The target is an acyl carrier protein from Paenibacillus, a member of a family that carries growing acyl chains between enzymes.

Target sequence: MDRVQILDVIRDIVAYELKLVAHPQEIQEESDLLADYSIDSIKIIQLIVEIETAFDFEIDTAMLSTETITRISELITYVGRQLLHADGD

The binder is a 92-residue miniprotein with this starting sequence: SNEHREILIEQIEKLRDIARRTTNPEIKRKLNRAIKVISVVLRVFGFDFDDDDFDDDDEDDAELLRWARRNSKKVYRYAPRLFFPIILKLIQ

In silico complex, binder last:
């Protein structure tokens, strides 16, 4: 998956599962869920669980920072790295 | 495992203590919501857990608790290392 495809999945999660925004398109690559939308700790956990479900991988929580999860550009990069390792081509 | 359950119960009791002591109503509400989520997950797995302090029917919580039931396996698996550290970090 490329970055735009990953972003679109994250947009759907943030808008429809977490209900942080009314429309998925409000979420951009430069968005910060903490600074821009005041995401709380429970919704951060929901986000992690929904990402694992949508992309079918396990997140290494020992290596994960809050910034990596709440800054959309960093989250896309992290997901992209995980998908490359999972494919093992 | 029994160790995993004991960690969850211990962490819930720590969150309860913080919630009782805080005077900030928003922090108290956030902590109580977190405790409700884990309590629901523990009940799904058949663990006996005393939750007699969780008697309100906040409408905003209903959808969250339905989500927690749907995702109980993942929340249970990850909660000791993920859920509690993030909660404790963000309420400071």
């Amino acid at each position: 998956m490329d970055r735009v495809q990953i972003l679109d999945v994250i947009r759907d999660i943030v808008a429809y599962e977490l209900k942080l925004v009314a429309h998925p398109q409000e979420i951009q690559e430069e968005s910060d869920l903490l600074a821009d939308y005041s995401i709380d700790s429970i919704k951060i956990i929901q986000l992690i669980v929904e990402i694992e479900t949508a992309f079918d991988f396990e997140i290494d929580t020992a290596m994960l920072s809050t910034e990596t999860i709440t800054r959309i550009s960093e989250l896309i990069t992290y997901v992209g790295r995980q998908l490359l390792h999972a494919d093992g081509d | 495992s029994n160790e995993h359950r004991e960690i969850l119960i211990e962490q819930i009791e720590k969150l309860r203590d913080i919630a009782r002591r805080t005077t900030n109503p928003e922090i108290k509400r956030k902590l109580n919501r977190a405790i409700k989520v884990i309590s629901v997950v523990l009940r799904v797995f058949g663990f006996d857990f005393d939750d007699d302090d969780f008697d309100d029917d906040d409408e905003d919580d209903a959808e969250l608790l339905r989500w927690a039931r749907r995702n109980s396996k993942k929340v249970y698996r990850y909660a000791p290392r993920l859920f509690f550290p993030i909660i404790l970090k963000l309420i400071q």

The site centres on a helical stretch of the target bearing the hydrophobic I42, I44, I45, I48 and V49. Around them lie polar residues, including the acidic D40, E50, E52 and E58 and the basic K19. The starting binder meets this surface mainly with its third helix, helped by its second. All structures and binding effects described here are inferred by computation, and none has been observed.

## Step 1: positions 74, 82 and 83

The binder changes from K to R at position 74, L to I at 82 and F to V at 83. The result is superior by the score and becomes the current lead.

K74 lay against the target's V49 and hydrogen-bonded to T53; R74 still covers V49 but forms a salt bridge with E52. I82 retains the target's I45 and I48, exchanging T61 for the more hydrophobic I44 and L64. The smaller V83 touches the target's S41 instead of I45. Charge pairing and hydrophobic fit may both help, but their effects cannot be separated.

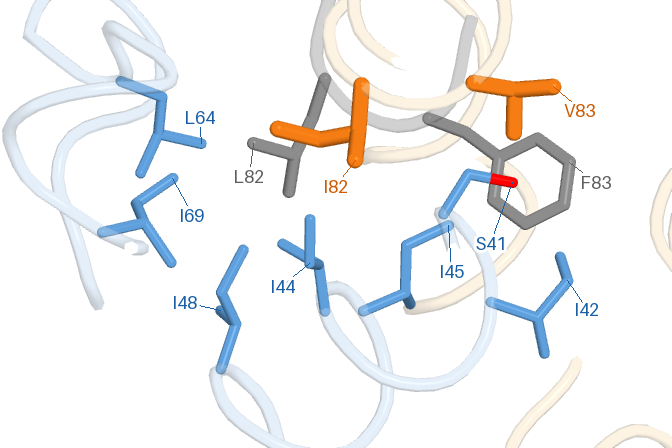
L to I at 82 and F to V at 83 near the target's S41, I44, I45 and I48, with old side chains gray, new ones orange and target residues blue. In every panel, a dashed line is a polar contact in that particular model; a bond that most other predictions lack is treated as absent in the text.

## Step 2: positions 74, 81 and 86

The edits are R to H at position 74, R to E at 81 and I to P at 86. A large predicted loss follows.

No reliable binding arrangement emerges, so only the old contacts offer clues. Histidine, usually neutral, is a poor substitute for R74 opposite the target's E52. R81, which touched the target's T61, reverses charge. Proline may distort the helix where I86 rested on the target's S41, I44 and T66.

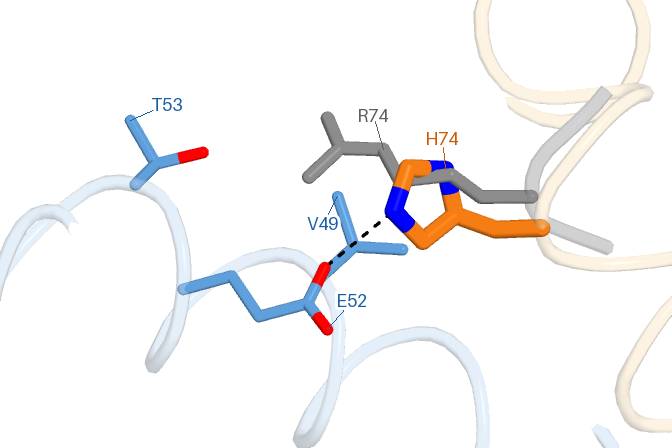
R to H at 74, with the target's V49, E52 and T53.

## Step 3: positions 33, 37 and 86

This step combines R to I at position 33, V to I at 37 and I to V at 86. The variant is expected to be a much weaker binder.

Its placement on the target is uncertain. Isoleucine cannot reproduce R33's salt bridge to the target's D40, position 37 grows beside the target's I42, and position 86 shrinks beside its I44. Any of these could contribute.

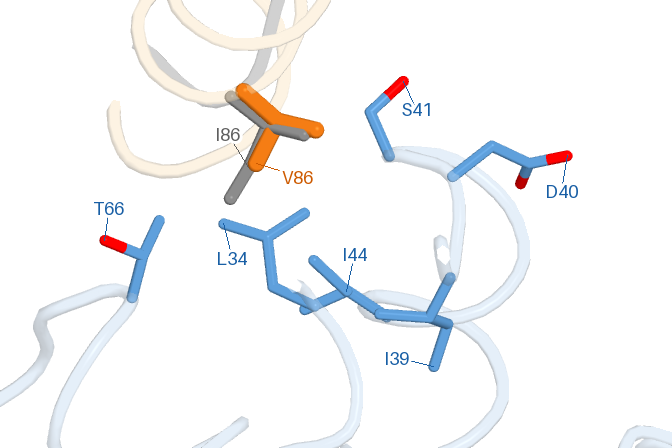
I to V at 86, near the target's S41, I44 and T66.

## Step 4: positions 63, 82 and 90

Changing E to D at position 63, I to Q at 82 and L to Y at 90 gives a design far inferior by the score.

The complex cannot be modelled with confidence. Glutamine puts a polar amide where I82 sat among the target's hydrophobic side chains, a plausible cost. The shorter D63 may also struggle to reach the target's K19, while L90 had only grazed the target's L34.

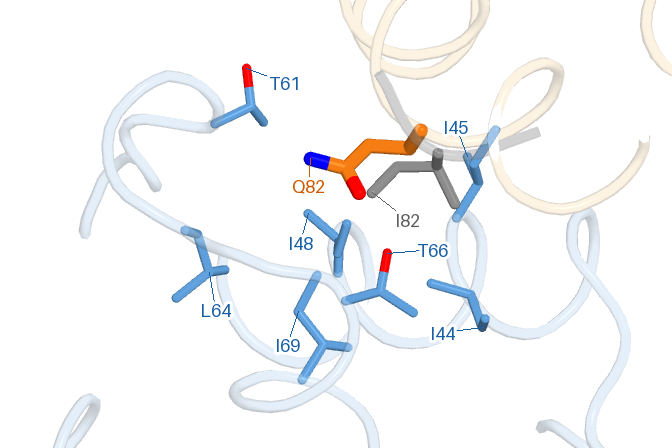
I to Q at 82, among the target's I44, I45, I48 and L64.

## Step 5: positions 34, 37, 75 and 89

The binder receives A to L at position 34, V to A at 37, V to I at 75 and K to I at 89. The predicted loss is large.

No dependable pose is found. A34 and V37 both touched the target's I42, and V75 its I45, so resizing them may spoil the fit. Isoleucine also lacks the amino group of K89, which hydrogen-bonded to the target's T66.

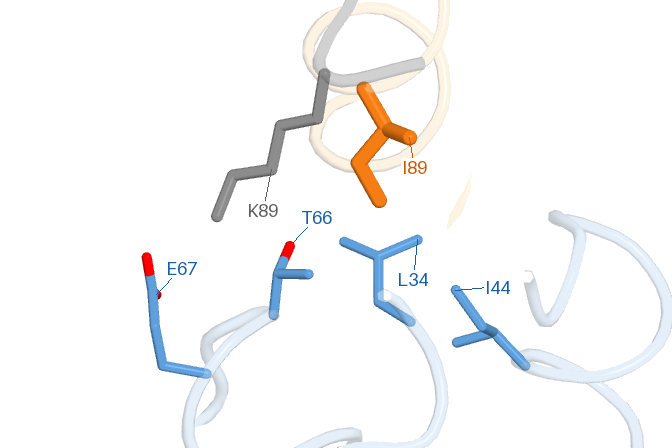
K to I at 89, near the target's T66 and E67.

## Step 6: positions 60, 78, 81 and 87

The edits are D to E at position 60, Y to R at 78, R to K at 81 and I to V at 87. This design is expected to be a much stronger binder and becomes the current lead.

Y78 spread over the target's I45, I48, E52, T61 and L64, hydrogen-bonding to E52. R78 instead forms salt bridges with E52 and E58 and a hydrogen bond to the backbone of I59. Position 81 trades packing on the target's T61 for a backbone hydrogen bond with it. Positions 60 and 87 make no lasting contact before or after.

The binder also shifts: its R70 pairs with the target's E17, while its K30 leaves the target's S38 and D40. Arginine's broad, positive tip suits the acidic patch around E52 and E58, although this combined step cannot establish it as the cause.

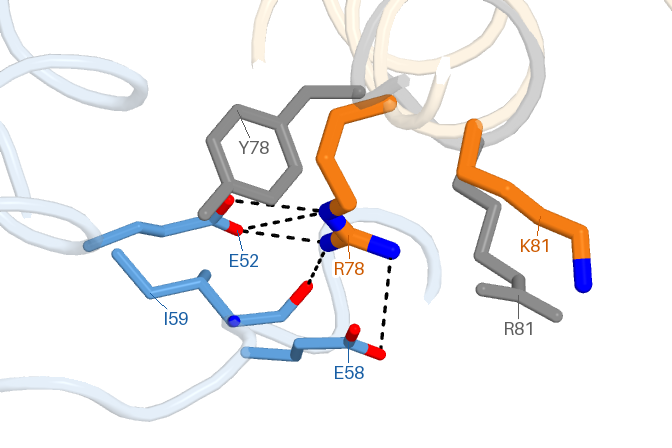
Y to R at 78 and R to K at 81, with the target's E52, E58 and I59.

## Step 7: position 63

A single edit, E to R at position 63, brings a large predicted loss.

Neither residue holds a steady target contact here, so contacts do not explain the result. E63 did pair with the target's K19 in earlier models, which suggests that a positive charge may be repelled.

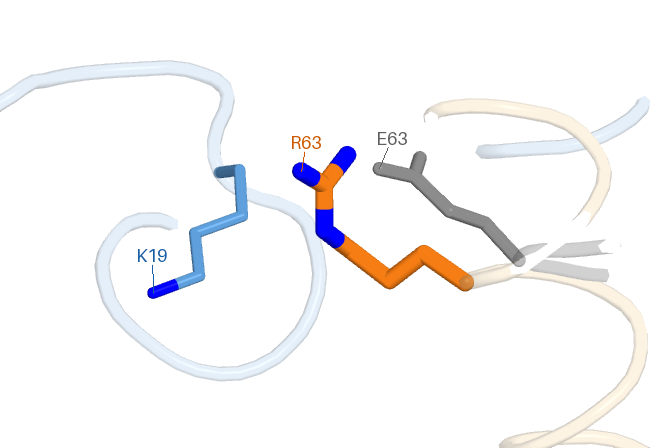
E to R at 63, with the target's K19.

## Step 8: positions 60, 64 and 82

With E to K at position 60, L to T at 64 and I to F at 82, the variant is inferior by the score.

It adopts a different pose. The binder's L64 touched the target's I42, and its I82 touched I48; neither replacement keeps a stable contact, and position 60 still has none. Threonine may be too small and polar, or phenylalanine too bulky.

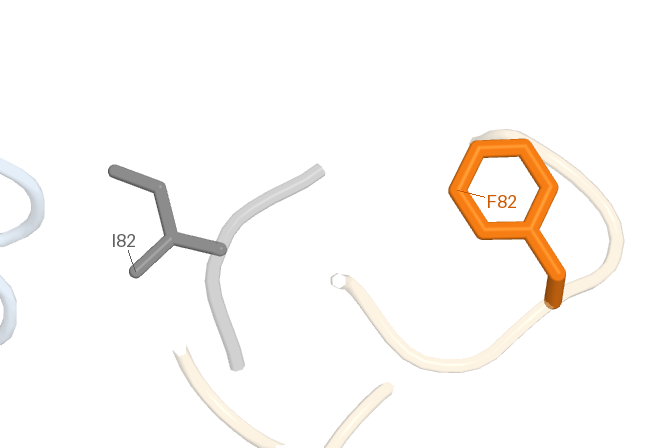
I to F at 82, with no target residue near enough to draw.

## Step 9: positions 77, 86 and 89

Next come R to E at position 77, I to K at 86 and K to R at 89. Predicted binding is much weaker.

R77's salt bridge with the target's E58 disappears, as expected when a base becomes an acid. K86 only brushes the target's I48 and T61, where I86 packed. R89 keeps hydrogen bonds to the backbone of the target's A62 and L64 and adds T61, apparently without compensating.

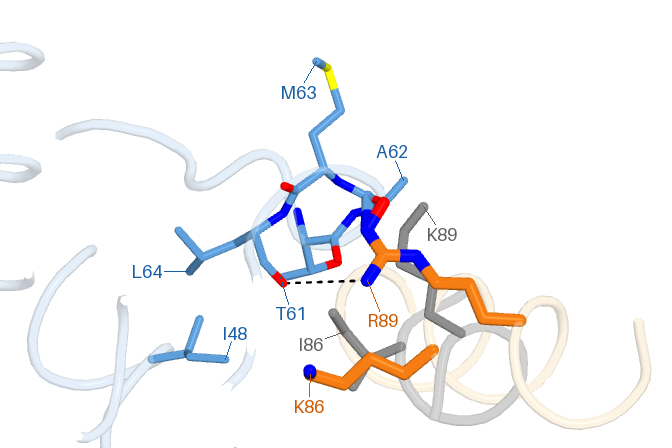
K to R at 89 and I to K at 86, near the target's I48, T61, A62 and L64.

## Step 10: positions 33, 75, 77 and 85

The edits R to Y at position 33, V to I at 75, R to A at 77 and P to L at 85 leave the design far inferior by the score.

No trustworthy arrangement is obtained. The arginines that paired with the target's D40 and E58 are gone, and the side chains touching its V49 and T61 are enlarged. The cause cannot be assigned to one edit.

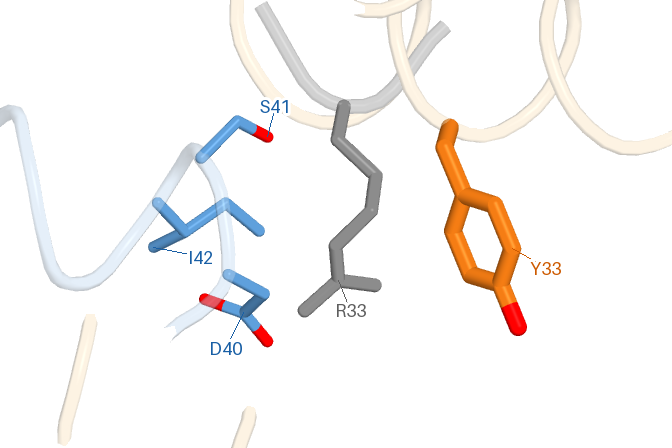
R to Y at 33, beside the target's D40, S41 and I42.

## Step 11: position 85

On its own, P to K at position 85 produces a large predicted loss.

P85 rested against the target's T61, whereas the variant has no well-defined pose. Proline's compact ring and backbone constraint may shape this part of the binder, a role that neither lysine nor the leucine of step 10 could fill.

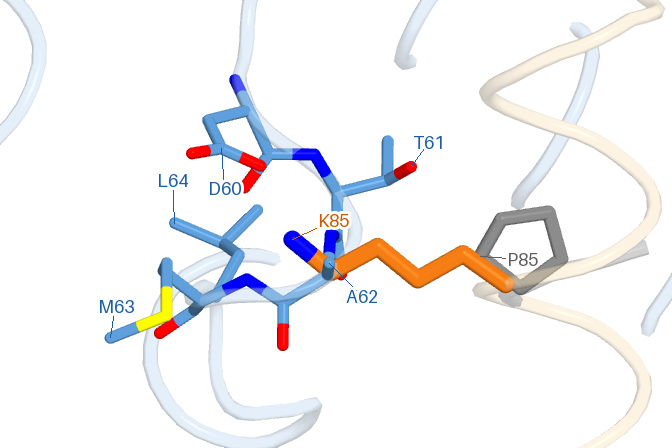
P to K at 85, near the target's D60, T61 and A62.

## Step 12: position 89

The edit is K to Y at position 89, and the variant is expected to be a much weaker binder.

K89 hydrogen-bonded to the backbone of the target's A62 and L64. Y89 gives up these bonds and leans on the target's T66. A flexible, positive donor probably suits this backbone better than a rigid ring.

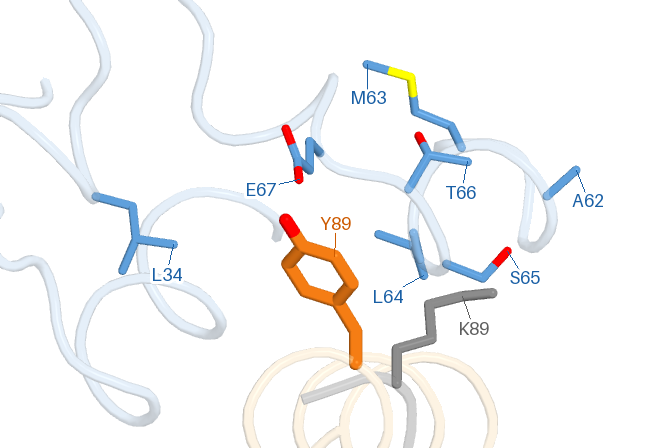
K to Y at 89, with the target's A62, L64 and T66.

## Step 13: positions 67, 81 and 86

Changing W to L at position 67, K to R at 81 and I to M at 86 yields a predicted loss.

W67 covered the target's Q46 and V49 and hydrogen-bonded to E50. L67, smaller and lacking a side-chain donor, holds none of these. In the altered pose, R81 loses the bond to the target's T61, and M86 meets its I42, I45 and Q46 instead of I48 and T61.

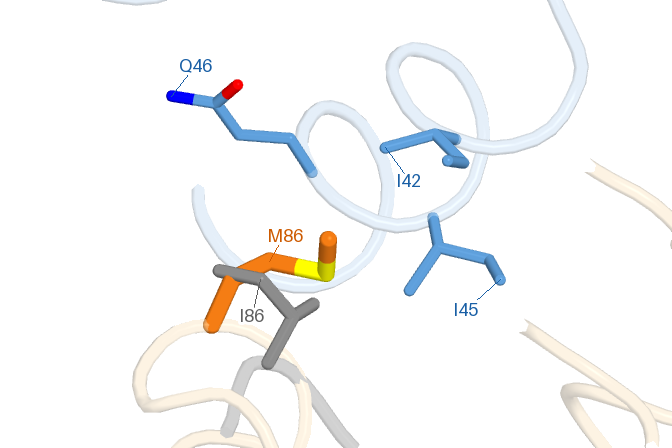
I to M at 86, against the target's I42, I45 and Q46.

## Step 14: position 77

The lone edit R to Y at position 77 is far inferior by the score.

The salt bridge to the target's E58 is lost, and Y77 finds no steady partner. Together with the glutamate and alanine variants, this suggests that positive charge matters here.

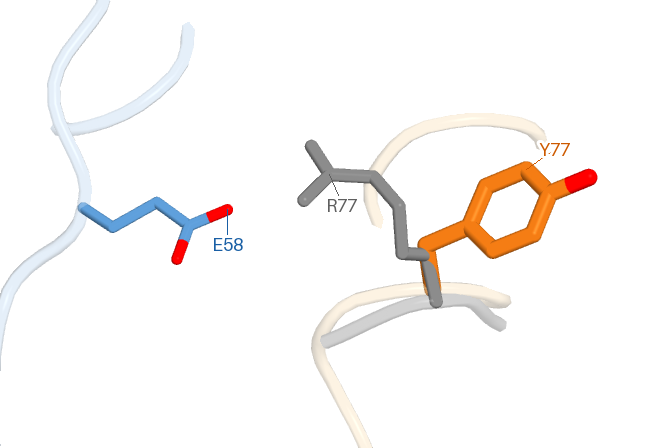
R to Y at 77, with the target's E58.

## Step 15: position 90

The binder changes from L to E at position 90. This is a predicted gain, and the variant becomes the current lead.

L90 packed against the target's S41 and I44; E90 hydrogen-bonds to S41, whose hydroxyl plausibly suits a polar partner. The binder's I82 gains the target's I45, and its I86 gains S41. The gain comes even though the binder's R33 and V37 lose their contacts around the target's D40 and I42.

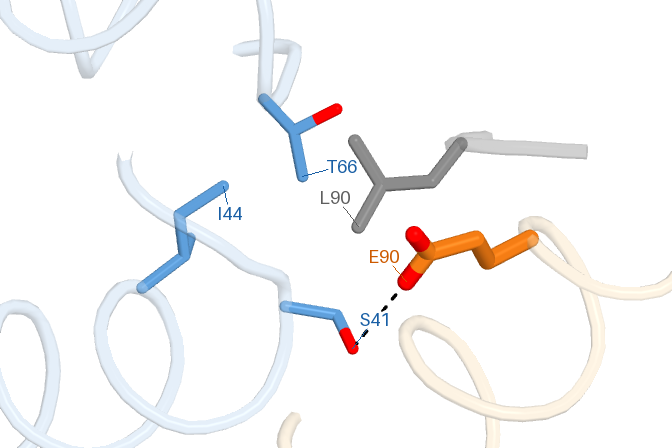
L to E at 90, near the target's S41, I44 and T66.

## Step 16: position 79

With A to I at position 79, the design is expected to be a weaker binder.

Neither residue steadily touches the target, so the added bulk probably acts indirectly. The binder's R74 loses its hydrogen bond to the target's T53, its V75 leaves V49, and its E90 comes close to the like-charged D40.

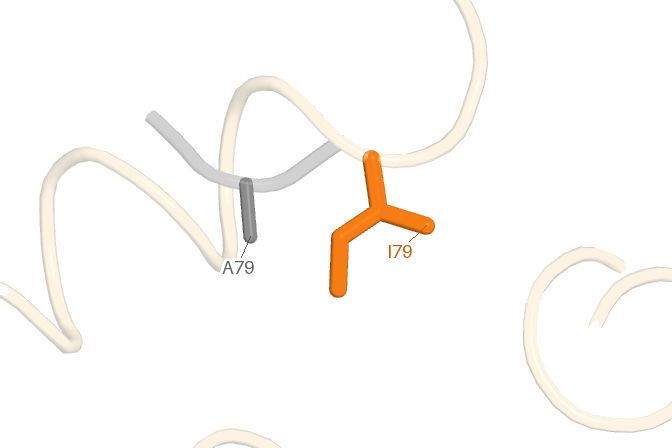
A to I at 79, with no target residue close enough to show.

## What the target asks of a binder

The best design is that of step 15, which carries the edits of steps 1, 6 and 15. It has a confidently modelled interface and is far superior to the start by the score.

Final sequence: SNEHREILIEQIEKLRDIARRTTNPEIKRKLNRAIKVISVVLRVFGFDFDDDDFDDDDEEDAELLRWARRNSKRVYRRAPKIVFPIVLKEIQ

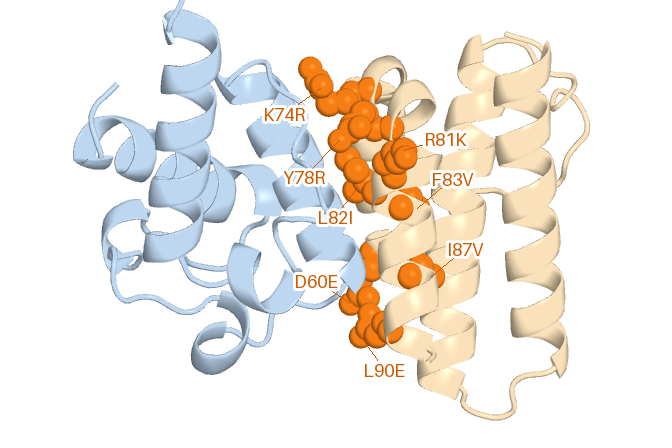
The final complex, with the target pale blue, the binder pale orange and side chains that differ from the start as orange spheres.

The predictions favor a hydrophobic strip along the binder's third helix. Its L64, W67, V75, I82, V83 and I86 cover the target's I42, I45, I48 and V49, with branched aliphatic side chains at 82, 83 and 86 and a tryptophan that also hydrogen-bonds to E50.

Beside this strip, they favor arginines at binder positions 74, 77 and 78, facing the target's E52 and E58. Glutamates suit the ends: the binder's E63 pairs with the target's K19, and its E90 bonds to S41. The binder's P85 and K89 are worth retaining, although neither is a steady contact in the final model.

The single edits argue against positive charge at binder position 63, loss of charge at 77, added bulk at 79, lysine at 85 and an aromatic ring at 89. Polar or bulkier replacements at 82 and 86 also look unfavorable, though that evidence comes only from combined edits.